Target, a DUF3224 domain-containing protein from Gammaproteobacteria (possibly one domain of it): MTVKGTFDVDLSPQNDKNTPAGRMLIEKKYTGAMVGLGLGQMISKHTDNGVAVYFAIEEFVGCVDEKDGSFTLLHQGKMSAEEQSLEISILAGSGSGALTNICGNMRIIQQDGKHHYELDYQLSLLV

Starting design, a 74-residue minibinder: ESRLLRFLRRRRARVESGKARMSRRRFRRLVELLFEVLKSPEASEEEKQAADELLAVKVLLPPEFVPDGQDEDQ

Co-folded model of the target and the binder:
Amino acid sequence: MTVKGTFDVDLSPQNDKNTPAGRMLIEKKYTGAMVGLGLGQMISKHTDNGVAVYFAIEEFVGCVDEKDGSFTLLHQGKMSAEEQSLEISILAGSGSGALTNICGNMRIIQQDGKHHYELDYQLSLLV
Amino acid sequence: ESRLLRFLRRRRARVESGKARMSRRRFRRLVELLFEVLKSPEASEEEKQAADELLAVKVLLPPEFVPDGQDEDQ
């Protein structure tokens, strides 16, 4: 199933000393097919050769298509002048409540001055 | 507050609010600028931090890519 909505987001840099990676806190408020809160952390690394990588773990709590529960989203991003990519997946086995068996992926789309998402999900673990 | 720092913070605010639109060419040029700031010995710590933050938000919140000449940054 593919469902849609929007989110508001607040990204808060953290000042970690003596680490090779940067860190941000992620706060999202989802509306539409997903209604609830996303709370997460991102770590990042950039190089003098113009490449950066980003990983995040985000916990969603709320409902999807009026089914209550929670699950974990994994983010992996890469940035350079030549390439930008972001992959967002549901961590299989992370669901709770009515979302216990949720799996799938998310895309983020900026359009009409808003952050849009598309969640492609199913409620049964294959295998 | 330097002109560079104000530019970087304004760009970040537009990305975070969902209002960033730019061409792929302008996106490439902006990313090149951000990496130059990060490695520059002349850039202040605040400017480097703002560049690092802008890179992160552009990855986590990809912009709406538009044809050349239709950028909202003008």

The site lay mostly on the target's β-strands. The binder's first helix and following loop made hydrogen bonds to target Leu11, Gln110, Lys114 and His115. Its second helix lay against target His46, Gly50 to Ala52 and Met79 to Ala81. Its third helix and the next loop covered a largely hydrophobic surface that included target Phe7, Leu11, Met24, Met42, Tyr54 and Leu86. All structures and effects on binding described here were computed, not measured, and may be mistaken.

Val59→Ala, in the binder's third helix, ranked higher than the starting design. Valine had rested against target Tyr54, Gly77 and Met79, with a backbone hydrogen bond to Gln84. Alanine kept only Tyr54 and Met79, while binder Leu55 settled onto target Met79 and binder Arg28 formed a salt bridge with target Glu82. Alanine suits a helix better than β-branched valine does, which may have outweighed the lost contacts. This variant became the baseline.

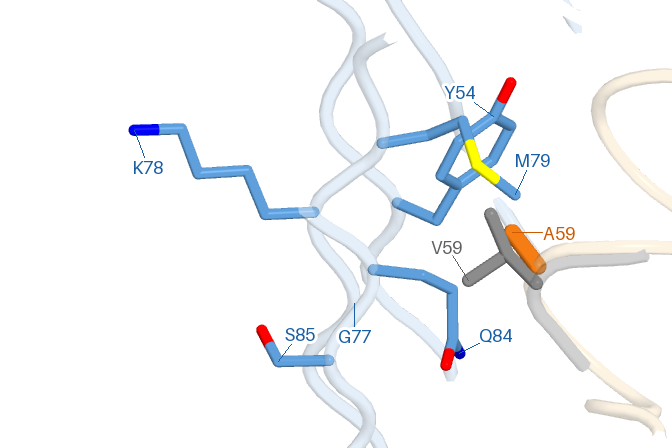
Val59→Ala near target Tyr54, Met79 and Gln84, with the old side chain gray, the new one orange and target residues blue. Only one of the repeated predictions is pictured each time, with dashes for its possible hydrogen bonds; some don't hold up in repeat predictions, and the text doesn't count them.

Lys39→Arg, in the second helix, left the ranking about where it was and was not kept. Both positive side chains only grazed target Asp48, so the guanidinium group found no firmer partner than the amine had. The salt bridge from binder Arg28 to target Glu82 disappeared at no evident cost.

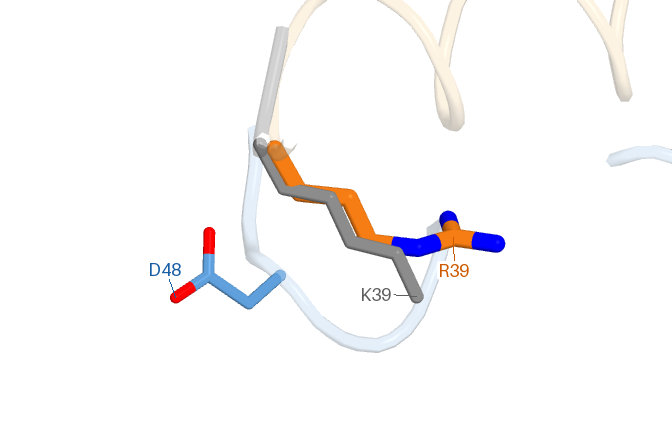
Binder Lys39→Arg beside target Asp48.

With Val57→Ala in the third helix, the design was more likely to bind, by the model. The smaller residue gave up most of valine's contact with target Leu11, but binder Glu16 came to lie against that leucine. The backbones of binder Val15 and Lys19 gained hydrogen bonds to target His115 and Gln110, respectively, while binder Gly18 lost its bond to Gln110 and binder Arg28 its salt bridge. A steadier helix or better seating of the neighboring segment could explain the gain. The mutation joined Ala59 in the baseline.

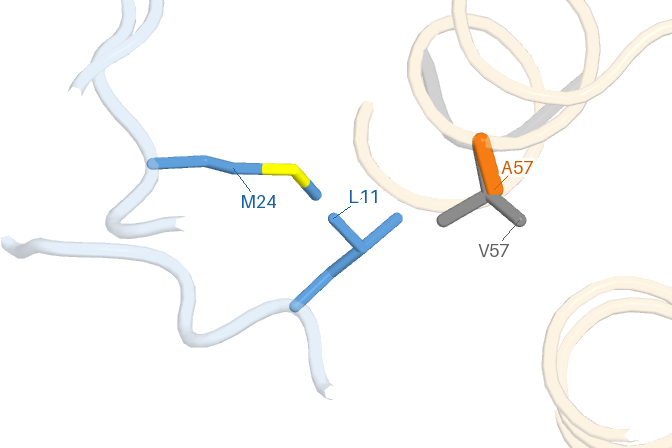
Binder Val57→Ala with target Leu11 and Met24.

Ala59→Pro was predicted to destabilize the complex severely. Alanine had sat against target Tyr54, whereas the proline variant could not be placed reliably on the target at all. Proline lacks the amide hydrogen that a helix needs and restricts the backbone, so it probably distorted the third helix where it crossed the site. Alanine stayed.

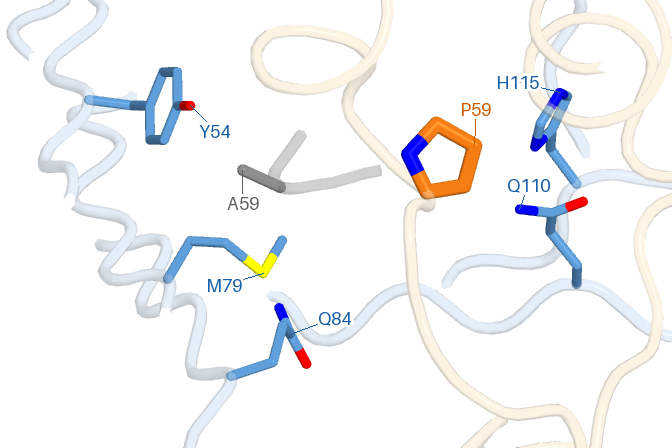
Binder Ala59→Pro, overlaid on the baseline pose, with target Tyr54, Met79 and Gln84.

Leu38→Arg, in the second helix, ranked far below the baseline and was dropped. Leucine had leaned on target His46, but the variant gave no trustworthy arrangement from which to read new contacts. One possibility is that a long, positively charged side chain was hard to accommodate against the histidine ring.

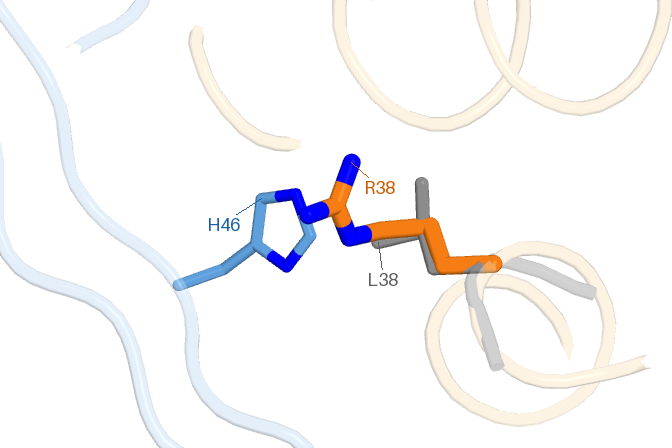
Binder Leu38→Arg, overlaid on the baseline pose, beside target His46.

Ala59→Phe made the design less likely to bind, by the model. The ring reached beyond alanine's partner, target Tyr54, to Met42, Gln76, Gly77 and Leu86. Among other shifts, binder Lys19 and Leu61 lost their backbone hydrogen bonds to target Gln110, though Gly18 gained one, and binder Pro62 left target Ile108. The rigid ring seemed to win its extra contacts by displacing other parts of the binder, and the baseline was retained.

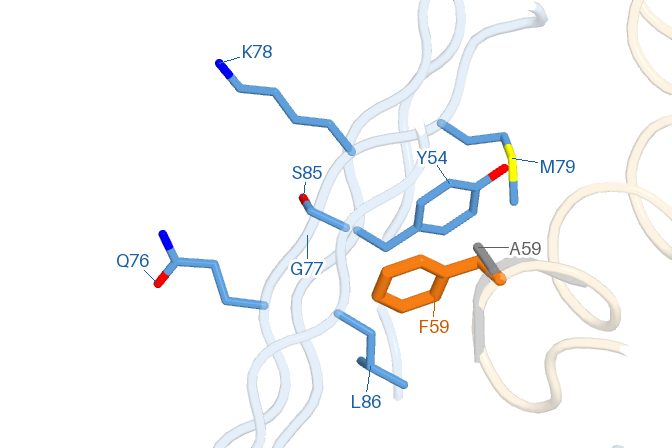
Binder Ala59→Phe among target Tyr54, Gln76, Gly77, Met79 and Leu86.

Lys58→Leu, in the third helix, was predicted to stabilize the complex. Lysine had brushed target Met79 and Gln84, and leucine made only light contact with Met79. Elsewhere, binder Lys19 came against target Gly113. These small changes did not really explain the result, although an uncharged, helix-friendly residue may be a better neighbor for methionine. Leu58 was carried forward with Ala57 and Ala59.

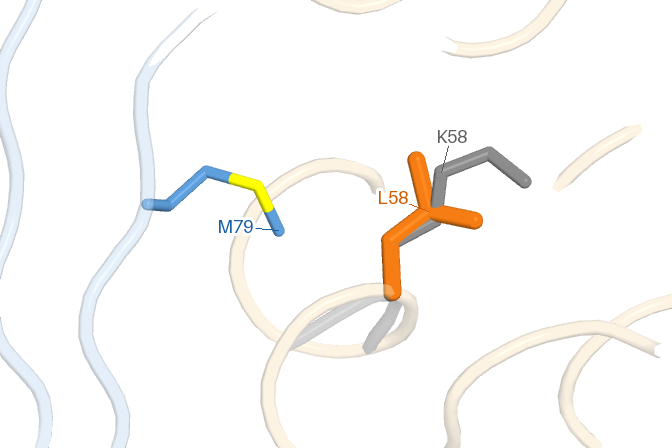
Binder Lys58→Leu beside target Met79.

Leu38→His ranked level with the new baseline and was not adopted. Histidine preserved the contact with target His46 and added hydrogen bonds to that residue's backbone and to target Asp48. Those gains may have been offset in the binder's first loop, where Lys19 and Ala20 lost their bonds to target Gln110 and only Gly18 gained one. Position 38 thus tolerated a compact polar ring, though it had not tolerated arginine.

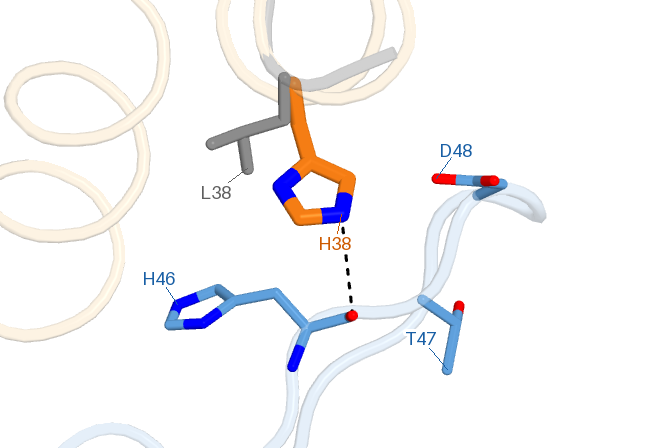
Binder Leu38→His with target His46, Thr47 and Asp48.

Gln49→Glu, in the third helix, made no appreciable difference to predicted binding. Glutamine had only skimmed target Pro13, and glutamate had no lasting contact with the target. The added charge presumably faced solvent, and the baseline kept glutamine.

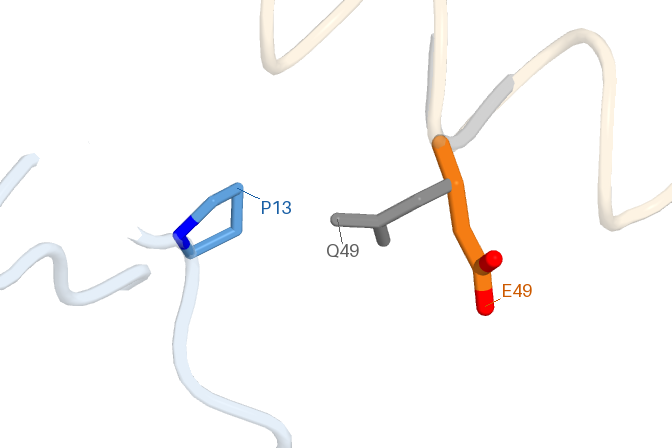
Binder Gln49→Glu near target Pro13.

After Ala59→Met, the design was about as likely to bind as before, by the model. Methionine kept target Tyr54 and extended over Ala52, Val53, Lys78 and Met79, but binder Lys19 and Ala20 lost their backbone bonds to target Gln110. A flexible, unbranched chain apparently fitted where valine and phenylalanine had been awkward. It offered no net advantage, so alanine remained.

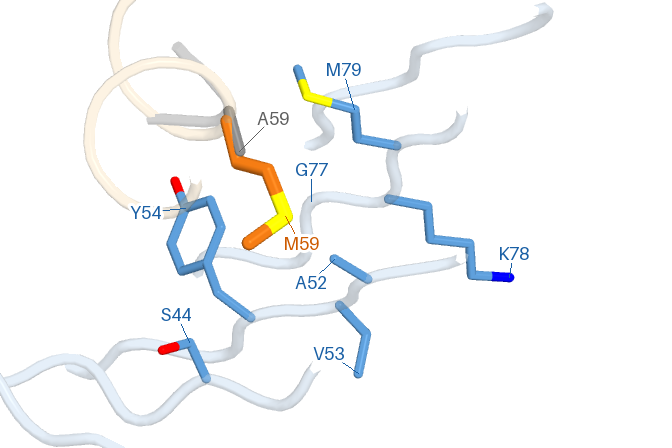
Binder Ala59→Met among target Ala52, Val53, Tyr54, Lys78 and Met79.

Phe35→Ala, in the second helix, ranked lower and was set aside. The phenyl ring had covered target Gly50, Val51 and Ala52, whereas alanine scarcely reached Gly50. Binder Glu16 also lost its hydrogen bond to the backbone of target Leu11. Small target residues leave a shallow surface on which a ring can lie, and a methyl group was probably too short to cover it.

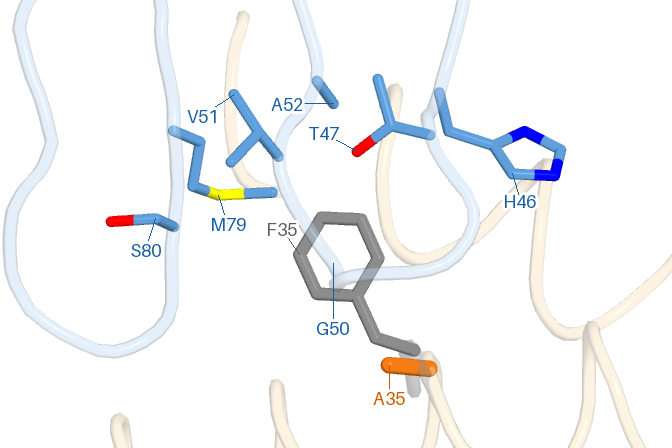
Binder Phe35→Ala with target Gly50, Val51, Ala52 and their neighbors.

The model predicted that Gly18→Tyr, in the first loop, would destabilize the complex. Glycine had made backbone hydrogen bonds to target Lys114 and His115. Tyrosine lay against both and bonded instead to target Asp8 and Gln110, while binder Lys19 and Leu61 lost their own bonds to Gln110. Glycine can adopt backbone angles that other residues resist, and the loop may have needed that freedom. The mutation was not kept.

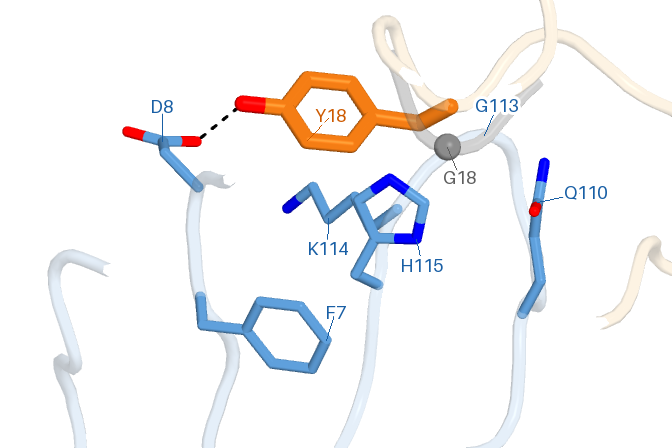
Binder Gly18→Tyr near target Asp8, Gln110, Gly113, Lys114 and His115.

Ala56→Leu, in the third helix, lowered the modeled likelihood of binding. Alanine had nestled against target Met24 and Tyr54; leucine kept Met24 but traded Tyr54 for Met42 and Ser44. Binder Glu53 came off target Met24, and the first loop's hydrogen bonds to target Gln110 were rearranged. The larger side chain likely shifted the helix from a close fit, and the baseline was left alone.

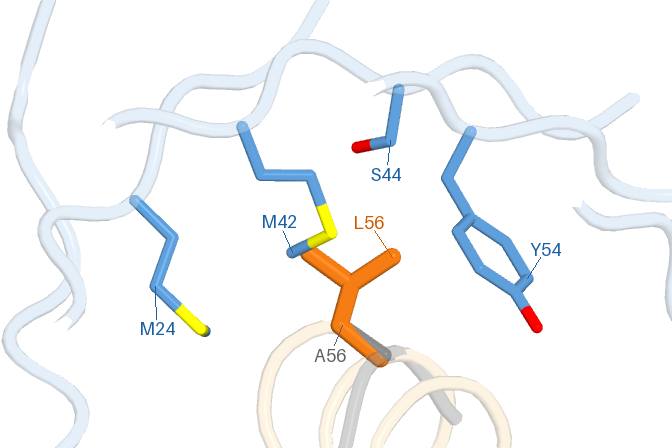
Binder Ala56→Leu among target Met24, Met42, Ser44 and Tyr54.

Asp52→Ser, also in the third helix, was predicted to be roughly neutral and was not carried forward. Aspartate had made only glancing contact with target His46, and serine found no consistent partner. Binder Lys19, Ala20 and Leu61 all lost backbone bonds to target Gln110 without a clear penalty, which cautioned against blaming those bonds alone for other outcomes.

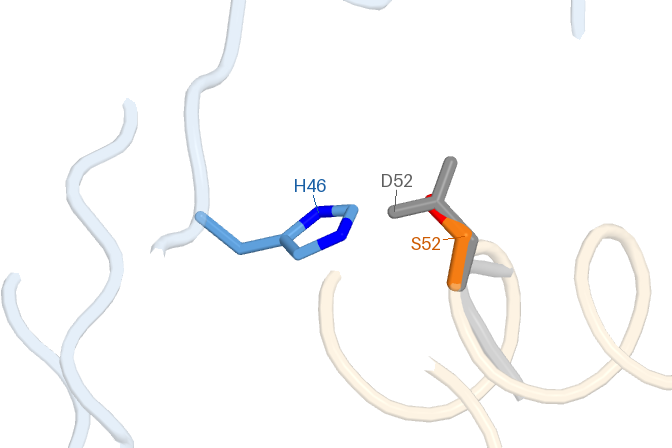
Binder Asp52→Ser near target His46.

Leu55→Arg, in the same helix, ranked below the baseline. Leucine had made a hydrophobic contact with target Met79. Arginine instead lay along target His46, Ala52 and Tyr54, hydrogen bonding to the histidine and tyrosine, and binder Phe27 lost its contact with target Met79 too. The new bonds probably did not repay the cost of partly burying a charge and uncovering the methionine. Leucine was retained.

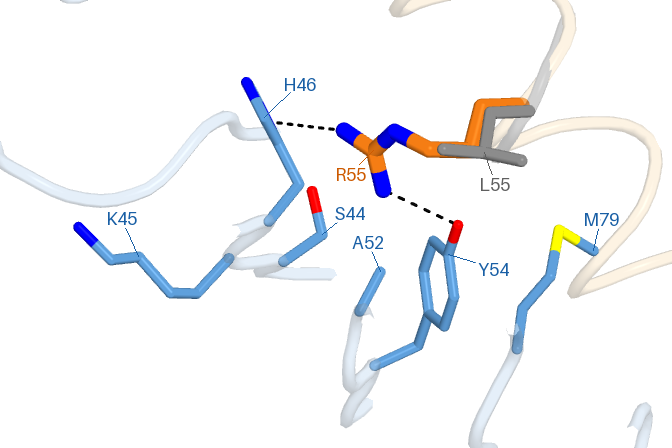
Binder Leu55→Arg with target His46, Ala52, Tyr54 and Met79.

Pro63→Leu, in the loop after the third helix, left the predicted stability of the complex essentially unchanged. Leucine rested more fully on target Gln110 than proline had, and binder Pro62 gained a main-chain hydrogen bond with that residue. The loss of proline's rigidity may have canceled the benefit, and the baseline stood.

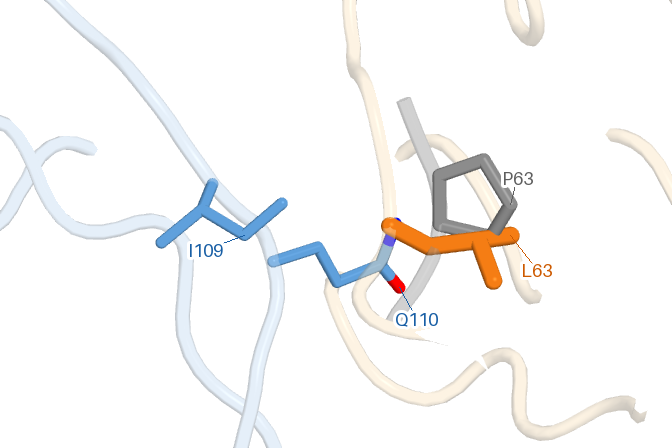
Binder Pro63→Leu beside target Ile109 and Gln110.

Ala20→Gln, in the first loop, ranked alongside the baseline and did not replace it. Alanine's backbone hydrogen bond to target Gln110 gave way to a faint contact. Binder Lys19 and Leu61 also let go of Gln110 as binder Gly18 took it up, suggesting that this target residue could change partners at little cost.

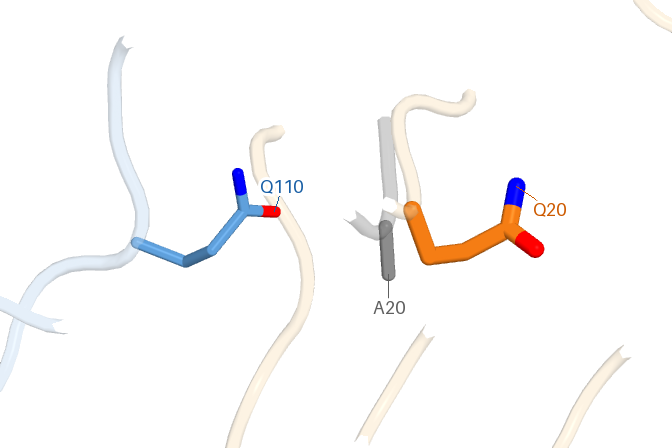
Binder Ala20→Gln beside target Gln110.

Lys39→Asn left the design neither more nor less likely to bind, by the model. Asparagine sat against target Asp48 and hydrogen bonded to its backbone, where lysine had hardly made contact. At the rim of an interface, such a bond may merely replace one to water. The mutation was not adopted.

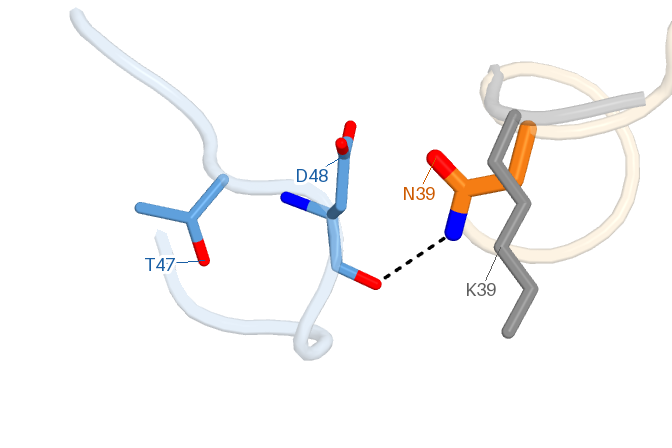
Binder Lys39→Asn near target Thr47 and Asp48.

The best design combined Val57→Ala, Lys58→Leu and Val59→Ala. It ranked far higher than the starting design, and its interface was predicted with confidence.

Final sequence: ESRLLRFLRRRRARVESGKARMSRRRFRRLVELLFEVLKSPEASEEEKQAADELLAALALLPPEFVPDGQDEDQ

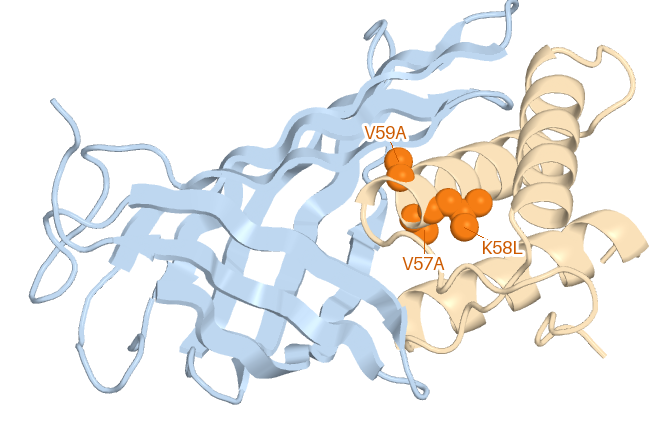
The final complex, with the target pale blue, the binder pale orange and the side chains that differ from the start as orange spheres.

The predictions favored a binder that brought its third helix close to the target's strands. That meant alanine at binder position 56, against target Met24 and Tyr54, at 57, near target Leu11, and at 59, against target Tyr54, where methionine was also tolerated. Larger hydrophobic residues were preferred around them: binder Phe35 over target Gly50 to Ala52, binder Leu55 and Leu58 by target Met79, and binder Leu38, or histidine, against target His46. In the first loop, binder Gly18 was favored, with its backbone bonded to target Lys114 and His115. Binder Phe27, Val31, Leu60, Leu61 and Pro62 also carried the modeled interface, as did hydrogen bonds from Arg12, Val15 and Glu16, but none of these was varied.

The mutations tried at binder positions 20, 39, 49, 52 and 63 mattered little, and extra contacts alone were no guarantee of a higher rank. The predictions argued most strongly against proline at 59 and arginine at 38. They also disfavored arginine at 55, leucine at 56, valine at 57 or 59, phenylalanine at 59, tyrosine at 18 and removal of the ring at 35.